Researcher: The target is a response regulator transcription factor from Bifidobacterium, possibly just one domain of it. The site is a group of helices and adjoining loops near its C-terminus, and the binder is a 68-residue minibinder.

Target sequence: MLLADTSMEGVSGISVCHRIRTRIGKVGILAMTAYSIDKYAEKASMAGAQGIVGKSDDQQIVTAIRTIASGGTWGEGFETALTAHVRLKNQTSVNAVLTDREFEVMDSFAAGMSIQAIAETLNITPETVKKHGQRAMHKLGANSRWQAAAMWLNSQA

Starting binder: SRRIRRERRALMRAVYRAYPGDDAARVAMMKRYLENRKEDGDEDTEGITLDDIEEEAREVFDELEAAQ

The predicted pose of the binder on its target:
Amino acid sequence: MLLADTSMEGVSGISVCHRIRTRIGKVGILAMTAYSIDKYAEKASMAGAQGIVGKSDDQQIVTAIRTIASGGTWGEGFETALTAHVRLKNQTSVNAVLTDREFEVMDSFAAGMSIQAIAETLNITPETVKKHGQRAMHKLGANSRWQAAAMWLNSQA
Amino acid sequence: SRRIRRERRALMRAVYRAYPGDDAARVAMMKRYLENRKEDGDEDTEGITLDDIEEEAREVFDELEAAQ
Repeated sequence: MLLADTSMEGVSGISVCHRIRTRIGKVGILAMTAYSIDKYAEKASMAGAQGIVGKSDDQQIVTAIRTIASGGTWGEGFETALTAHVRLKNQTSVNAVLTDREFEVMDSFAAGMSIQAIAETLNITPETVKKHGQRAMHKLGANSRWQAAAMWLNSQA
Repeated sequence: SRRIRRERRALMRAVYRAYPGDDAARVAMMKRYLENRKEDGDEDTEGITLDDIEEEAREVFDELEAAQ
């Protein structure tokens, strides 16, 4: 049983959860946040946690730990440890090679956004967007923007 | 080129699956891709109009629907 703190500014508990779940299918992982659960629930689920709780709710923390230790999940949209492990193993080639910024740029690009719109949304320069996009396309093995978007949509389905 | 057309049609197939049962959203996404790639100066879009992309997209979507 593992507790992953999502509210640290340095090394995110989400990143730690993802690294562990990619390798290990048996340990239960409960995400904990000092912020809104709604803000982090999807990220925790995608990273392979079995649930999320607020850090200030001791009774819910204890109940969630017991539920996950028994092989259950806590909250909507969470998978068992084994199911999450299998899913992440099947996804690893694309998501494992991209940096966080490359991921954000590719996700925005696949949503049909222009370079300028992405730059404004991420608060970076258009030149920086282009660099992240080129690096992501290289890592994906994509030969065109059409191919890159198709590969991304298929991998994130 | 033939490669670019093939890759564009692969995107149309991915868009078909991404928006189940919603051809209007599928076409809108393909038009958005074209418009924004032209805005970015992408040479792969040269000579392609919004009408061209819609016609090709609807052809691909019809092929996929018939194959179900």

How do they meet?

Modeller: All structures and effects on binding here are model predictions, with no assay behind them. Residues numbered above 100 are the target's, and the rest are the binder's. The binder's first helix lies along Trp146, Ala150 and Leu153, while its second covers Phe109 to Ile115 and reaches Arg145.

Researcher: The first step takes Arg32 to Tyr and Leu34 to Ser. Arg32 rests on Gly112, and Leu34 grazes Trp146.

Modeller: The calculation strongly disfavors it, giving no reliable placement of the binder. Serine may remove nonpolar support near Trp146, though either mutation could be responsible.

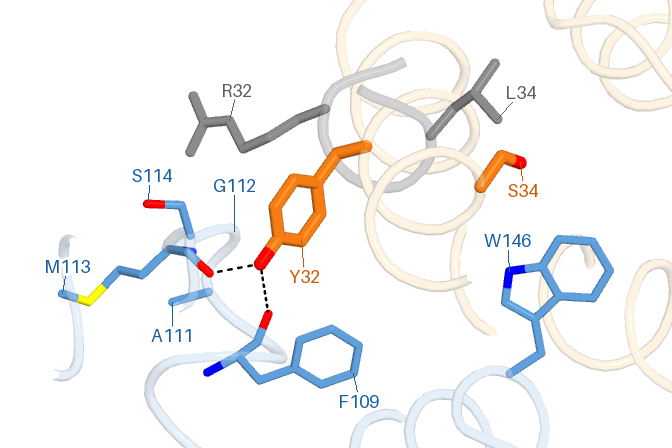
Arg32 to Tyr and Leu34 to Ser near Gly112 and Trp146, with old side chains gray, new ones orange and target residues blue. In every panel, a dashed line is a polar contact in that particular model; the text goes by what most predictions agree on, which may be fewer bonds.

Researcher: What about Glu7 to Arg and Met30 to Leu? Glu7 hydrogen-bonds to Ser144 and lies against Gln147; Met30 brushes Trp146.

Modeller: This is expected to reduce affinity. Arg7 keeps Gln147 but loses the hydrogen bond, Leu30 makes no lasting contact, and Tyr33 gives up its bond to Ala110 for one to Arg145. Losing the Ser144 bond may contribute.

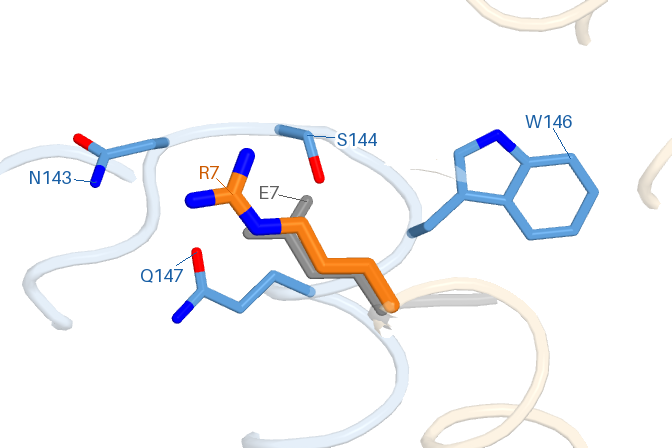
Glu7 to Arg beside Ser144 and Gln147.

Researcher: Try Arg8 to His and Ala14 to Leu. Arg8 lies on Trp146, Ala14 on Ala150 and Leu153.

Modeller: Binding is predicted to be severely impaired, and no dependable complex emerges. Leucine may crowd a close approach between helices.

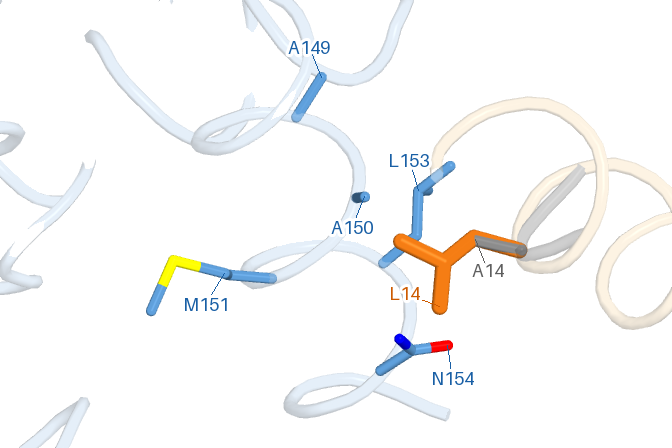
Ala14 to Leu near Ala150 and Leu153.

Researcher: And Leu11 to Val with Ala14 to Tyr? Leu11 sits against Trp146, Ala149 and Ala150, a turn away from Ala14.

Modeller: Expected affinity falls sharply, leaving the binder's position uncertain. Valine may fall short of that nonpolar patch, while tyrosine may overfill the space next to it.

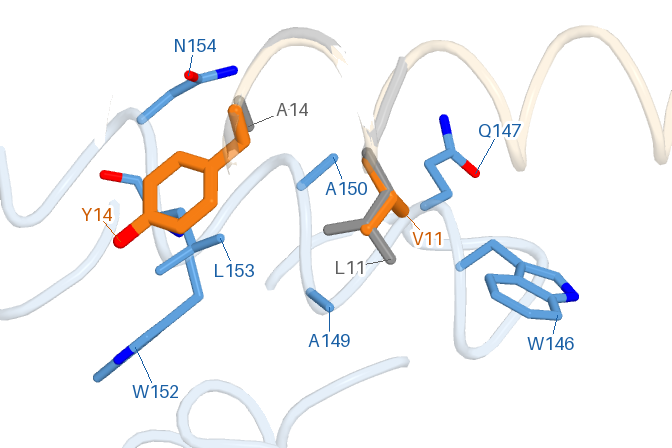
Leu11 to Val and Ala14 to Tyr facing Trp146, Ala150 and Leu153.

Researcher: Next come Arg3 to Asn, Tyr33 to Ser, Asp40 to Phe and Asp44 to Ile. Tyr33 bonds to the Ala110 backbone and covers Gly112 and Ala149. Asp40 bonds to the Ile115 backbone and pairs with Arg145. The others only skim the target.

Modeller: The set is heavily disfavored and yields no trustworthy structure. Serine cannot match the ring's reach, and phenylalanine cannot form Asp40's polar bonds, so either might explain it.

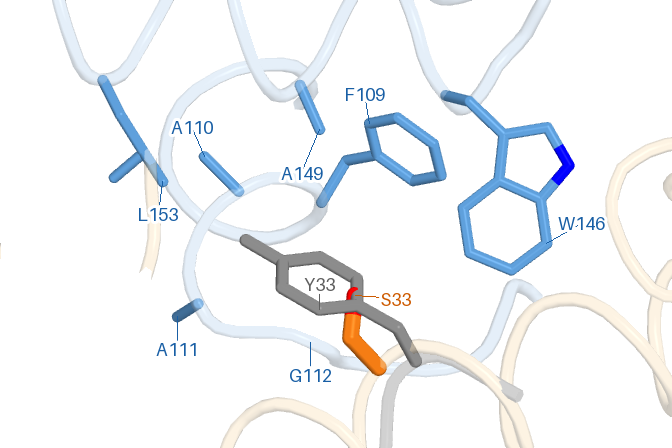
Tyr33 to Ser near Ala110, Gly112 and Ala149.

Researcher: Consider Glu7 to Lys, Glu39 to Gly, Asp40 to Glu and Asp42 to Phe. Besides Glu7's and Asp40's polar bonds, there are light touches from Glu39 on Ser114 and Asp42 on Arg145.

Modeller: A large loss of affinity is predicted, with no settled binding mode. Removing acids near Arg145 could hurt, and glycine could loosen the helix.

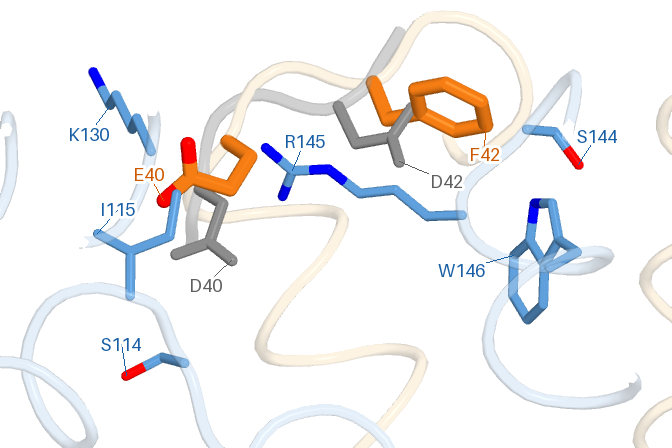
Asp40 to Glu and Asp42 to Phe near Ile115 and Arg145.

Researcher: How about Arg8 to Glu, Val15 to Leu, Arg32 to Phe and Glu39 to His? The arginines contact Trp146 and Gly112; Val15 grazes Leu153, and Glu39 grazes Ser114.

Modeller: The calculation strongly disfavors these and cannot place the binder with confidence. Glutamate is probably a poorer partner than arginine for tryptophan's electron-rich ring, but its share is unknown.

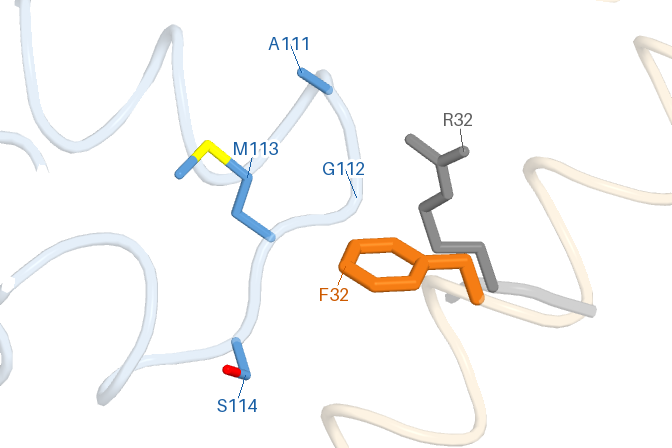
Arg32 to Phe beside Ala111 and Gly112.

Researcher: Suppose Met30 to Leu, at the edge of Trp146, accompanies Tyr33 to Asn, at the Ala110 bond.

Modeller: That is predicted to impair binding greatly. Asn33 retains only Gly112, and Leu30 has no steady partner. Leu30 cost less when paired with Arg7, which suggests that the tyrosine matters.

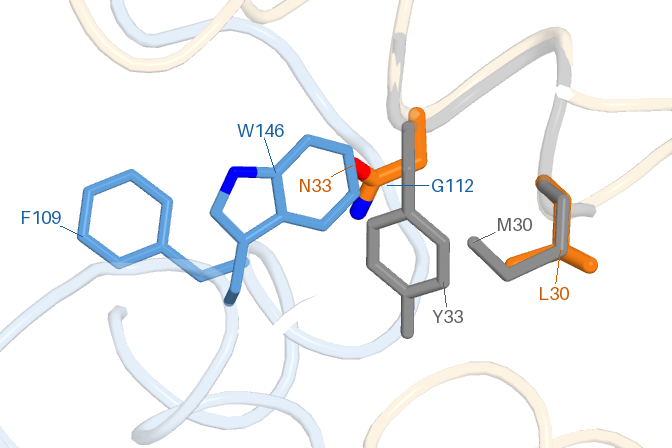
Tyr33 to Asn and Met30 to Leu near Gly112 and Trp146.

Researcher: Now Arg8 to Tyr, Arg32 to Ile, Leu34 to Met and Arg37 to Ile. The first three touch Trp146 or Gly112. Arg37 bonds to the Met113 backbone and lies against Phe109 and Arg145.

Modeller: Together they are expected to enhance affinity, and this becomes the working design. Tyr8, Met34 and Ile37 all contact Trp146, Ile32 keeps Gly112, and Glu43 reaches Ser144. Enclosing the tryptophan and relieving repulsion between Arg37 and Arg145 plausibly outweigh the lost Met113 bond, though no mutation is isolated.

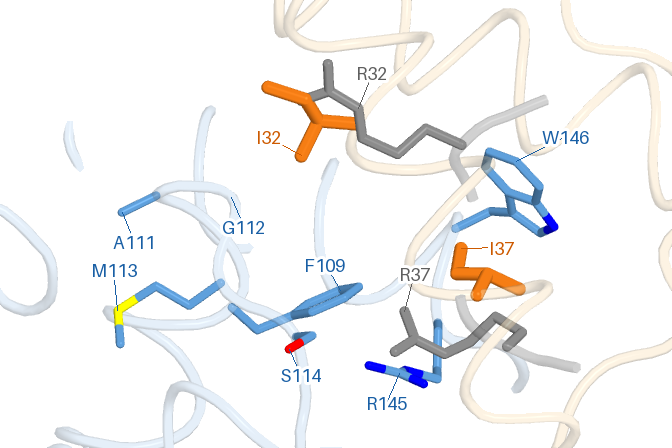
Arg37 to Ile and Arg32 to Ile near Gly112, Arg145 and Trp146.

Researcher: From there, take Ala14 to Ser, Tyr33 to Trp, Asn36 to Ser and Glu43 to Leu. Ala14 faces Leu153, while the others bond to the backbones of Ala110, Gly112 and Arg145, respectively.

Modeller: Predicted binding is badly impaired, with no reliable complex. Tryptophan lacks tyrosine's hydroxyl, and Ser14 puts a polar group against a nonpolar surface; either may contribute.

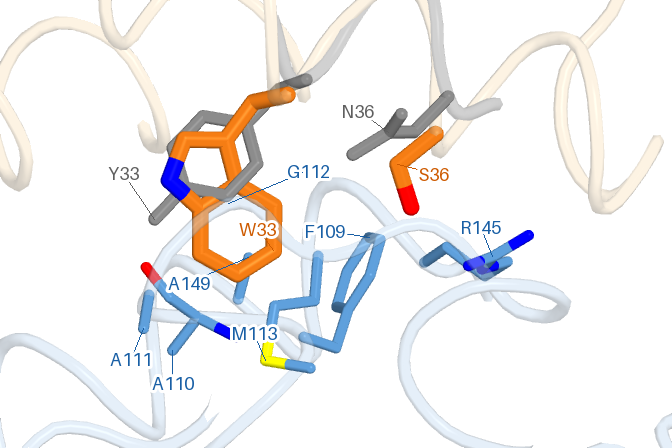
Tyr33 to Trp and Asn36 to Ser near Ala110 and Gly112.

Researcher: What of Ala10 to Tyr, Val15 to Asp, Arg17 to Glu and Glu43 to Arg? Ala10 and Val15 skim Ala150 and Leu153, Arg17 bonds to Asn154, and Glu43 lies on Arg145.

Modeller: These are expected to reduce affinity sharply, and the placement becomes uncertain. Arg43 would bring positive charge back beside Arg145, one of several possible causes.

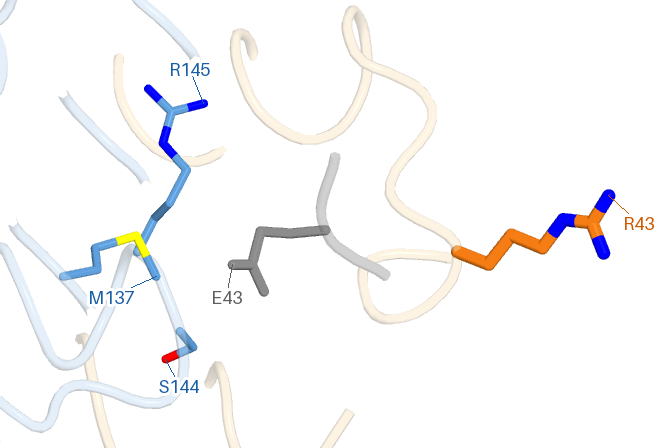
Glu43 to Arg beside Ser144 and Arg145.

Researcher: Then Ala14 to Lys, Val15 to Tyr, Tyr33 to His and Ile37 to Val? The first two face Leu153, Tyr33 bonds to Ala110, and Ile37 touches Phe109, Arg145 and Trp146.

Modeller: They are strongly disfavored by the calculation, which finds no convincing fit. The first helix may be crowded while the second loses reach.

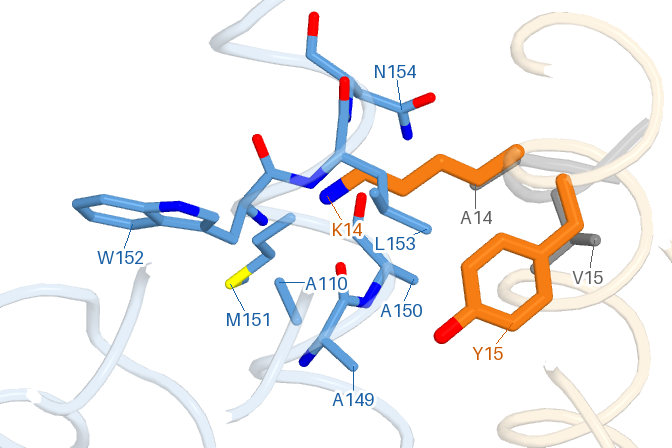
Ala14 to Lys and Val15 to Tyr near Ala150 and Leu153.

Researcher: Take Glu7 to His, at the Ser144 bond, with Ile37 to Met, against Arg145 and Trp146.

Modeller: The pair is predicted to improve binding and joins the working design. His7 keeps the bond and lies against Asn143, Ser144 and Gln147, while Met37 keeps isoleucine's partners. Met30 meets Trp146 and Asp44's backbone bonds to it, although Glu43 loses contacts. The ring probably supplies both packing and hydrogen bonding, but the credit is shared.

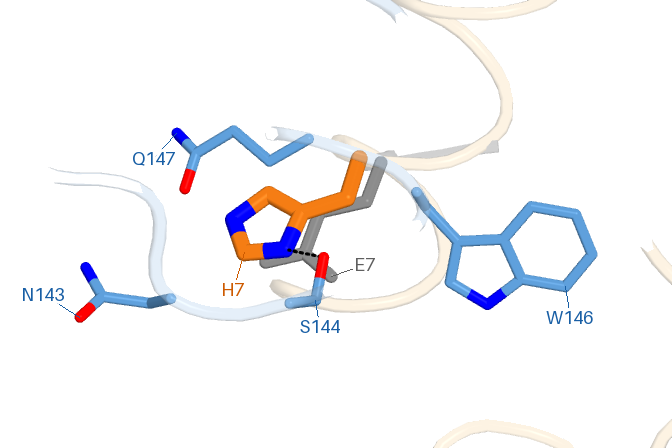
Glu7 to His near Asn143, Ser144 and Gln147.

Researcher: What happens with Tyr8 to Leu, Leu11 to Phe, Met29 to Leu and Asp42 to Glu? Tyr8 and Leu11 contact Trp146, Met29 brushes Ala111, and Asp42 now forms a salt bridge with Arg145.

Modeller: A steep drop in affinity is expected, without a dependable structure. Since variants with either Val11 or Phe11 fare poorly, that patch may be selective for shape.

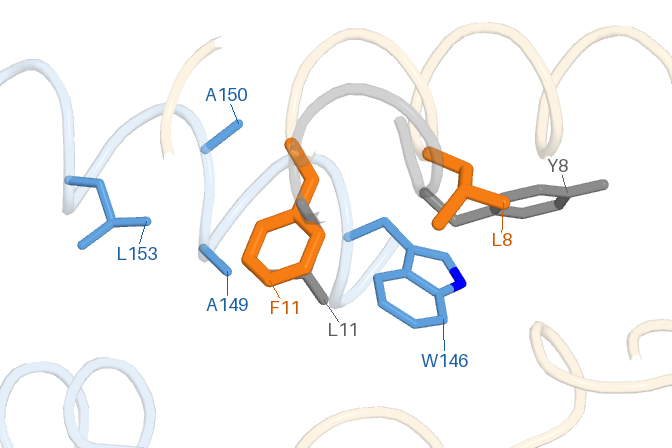
Leu11 to Phe and Tyr8 to Leu near Trp146 and Ala149.

Researcher: And Asn36 to Met with Met37 to Phe? Asn36 bonds to the Gly112 backbone; Met37 lies on Phe109, Arg145 and Trp146.

Modeller: The calculation heavily disfavors them and leaves the arrangement unresolved. Met36 cannot donate that hydrogen bond, and a rigid ring may fit poorly at 37.

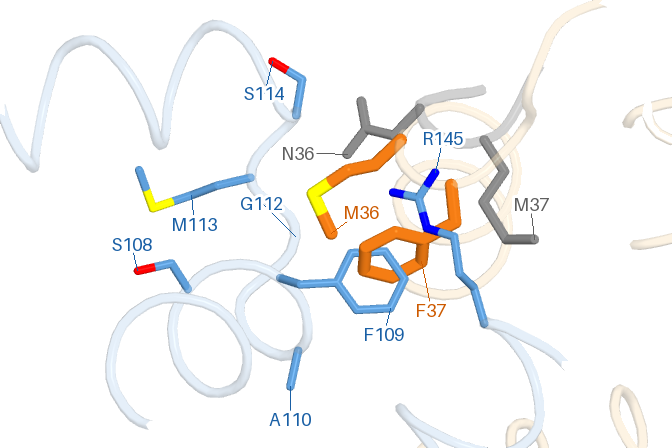
Met37 to Phe and Asn36 to Met near Phe109, Gly112 and Arg145.

Researcher: Suppose His7 goes back to Glu and Tyr8 to Arg. They cover Asn143, Ser144, Gln147 and Trp146.

Modeller: This is expected to reduce affinity. Glu7 still bonds to Ser144 and Arg8 still meets Trp146, but the Asn143 contact, Asp42's salt bridge and Asp44's backbone bond disappear. At least one of the rings seems to help.

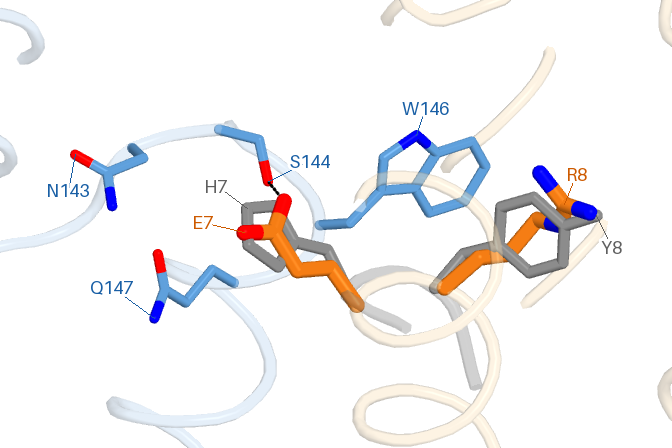
His7 to Glu and Tyr8 to Arg near Ser144 and Trp146.

Researcher: Try Met37 to Glu and Ile53 to Gln. Both old residues contact Trp146, Ile53 from the third helix.

Modeller: Binding is predicted to suffer greatly, with no credible placement. Although glutamate might pair with Arg145, both mutations make the tryptophan's surroundings more polar, which is probably costly.

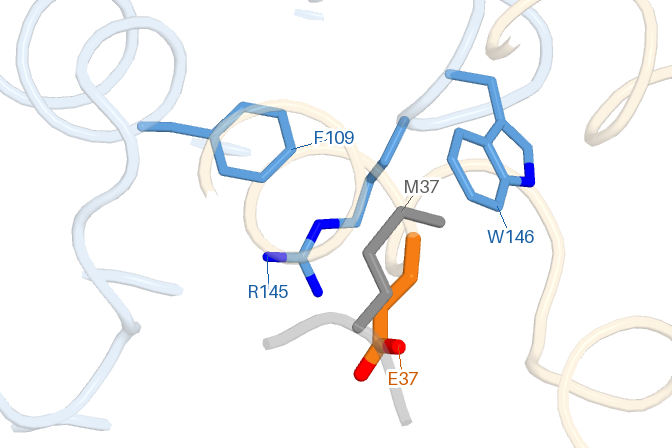
Met37 to Glu near Phe109, Arg145 and Trp146.

Researcher: What about Ile32 to Arg and Asn36 to Ser? Ile32 rests on Gly112; Asn36 bonds to its backbone and touches Ser114.

Modeller: The calculation favors this, and both enter the working design. Arg32 bonds to the backbones of Ala111 and Gly112, and Ser36 preserves asparagine's contacts. Tyr33 regains Gly112 and Ala149, while contacts with Phe109 and Asp42's salt bridge go. Arginine likely suits the exposed carbonyls at this helix end. Serine's earlier setback therefore probably came from its companions.

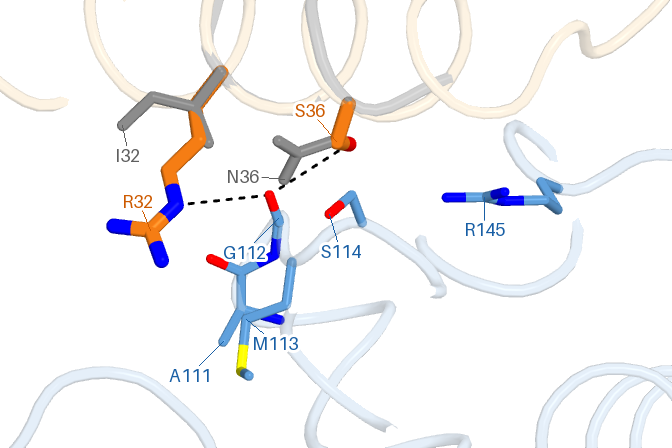
Asn36 to Ser and Ile32 to Arg near Ala111, Gly112 and Ser114.

Researcher: Which design is best overall?

Modeller: This last one, with a confidently modelled interface and predicted binding far better than the start. Its net changes are His7, Tyr8, Met34, Ser36 and Met37.

Final binder: SRRIRRHYRALMRAVYRAYPGDDAARVAMMKRYMESMKEDGDEDTEGITLDDIEEEAREVFDELEAAQ

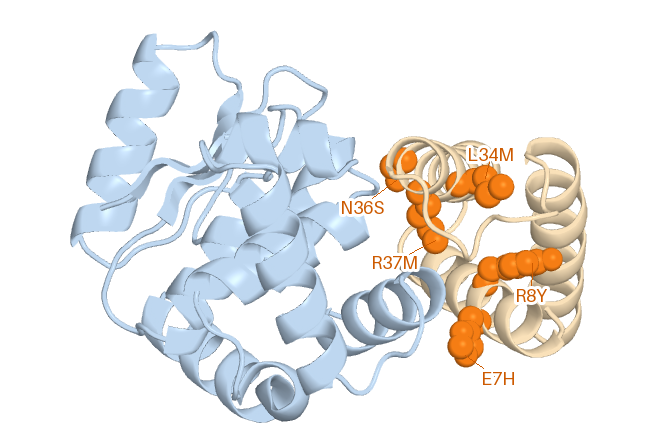
The final complex, with the target pale blue, the binder pale orange and side chains that differ from the start as orange spheres.

Researcher: So what does this target want?

Modeller: The predictions favor surrounding Trp146 with aromatic and nonpolar side chains: Tyr8, Leu11, Met34, Met37 and Ile53. They favor hydrogen-bond donors along the backbone from Ala110 to Gly112, supplied by Arg32, Tyr33 and Ser36. His7 bonds to Ser144, Arg17 to Asn154, and Asp40 serves both Ile115 and Arg145. Small, nonpolar Ala14 suits Leu153.

They argue against replacing Leu11, Ala14, Tyr33 or Asp40, putting aromatic rings at 32, adding positive charge near Arg145, or placing acids against Trp146. Every step combines mutations, so these preferences remain inferences.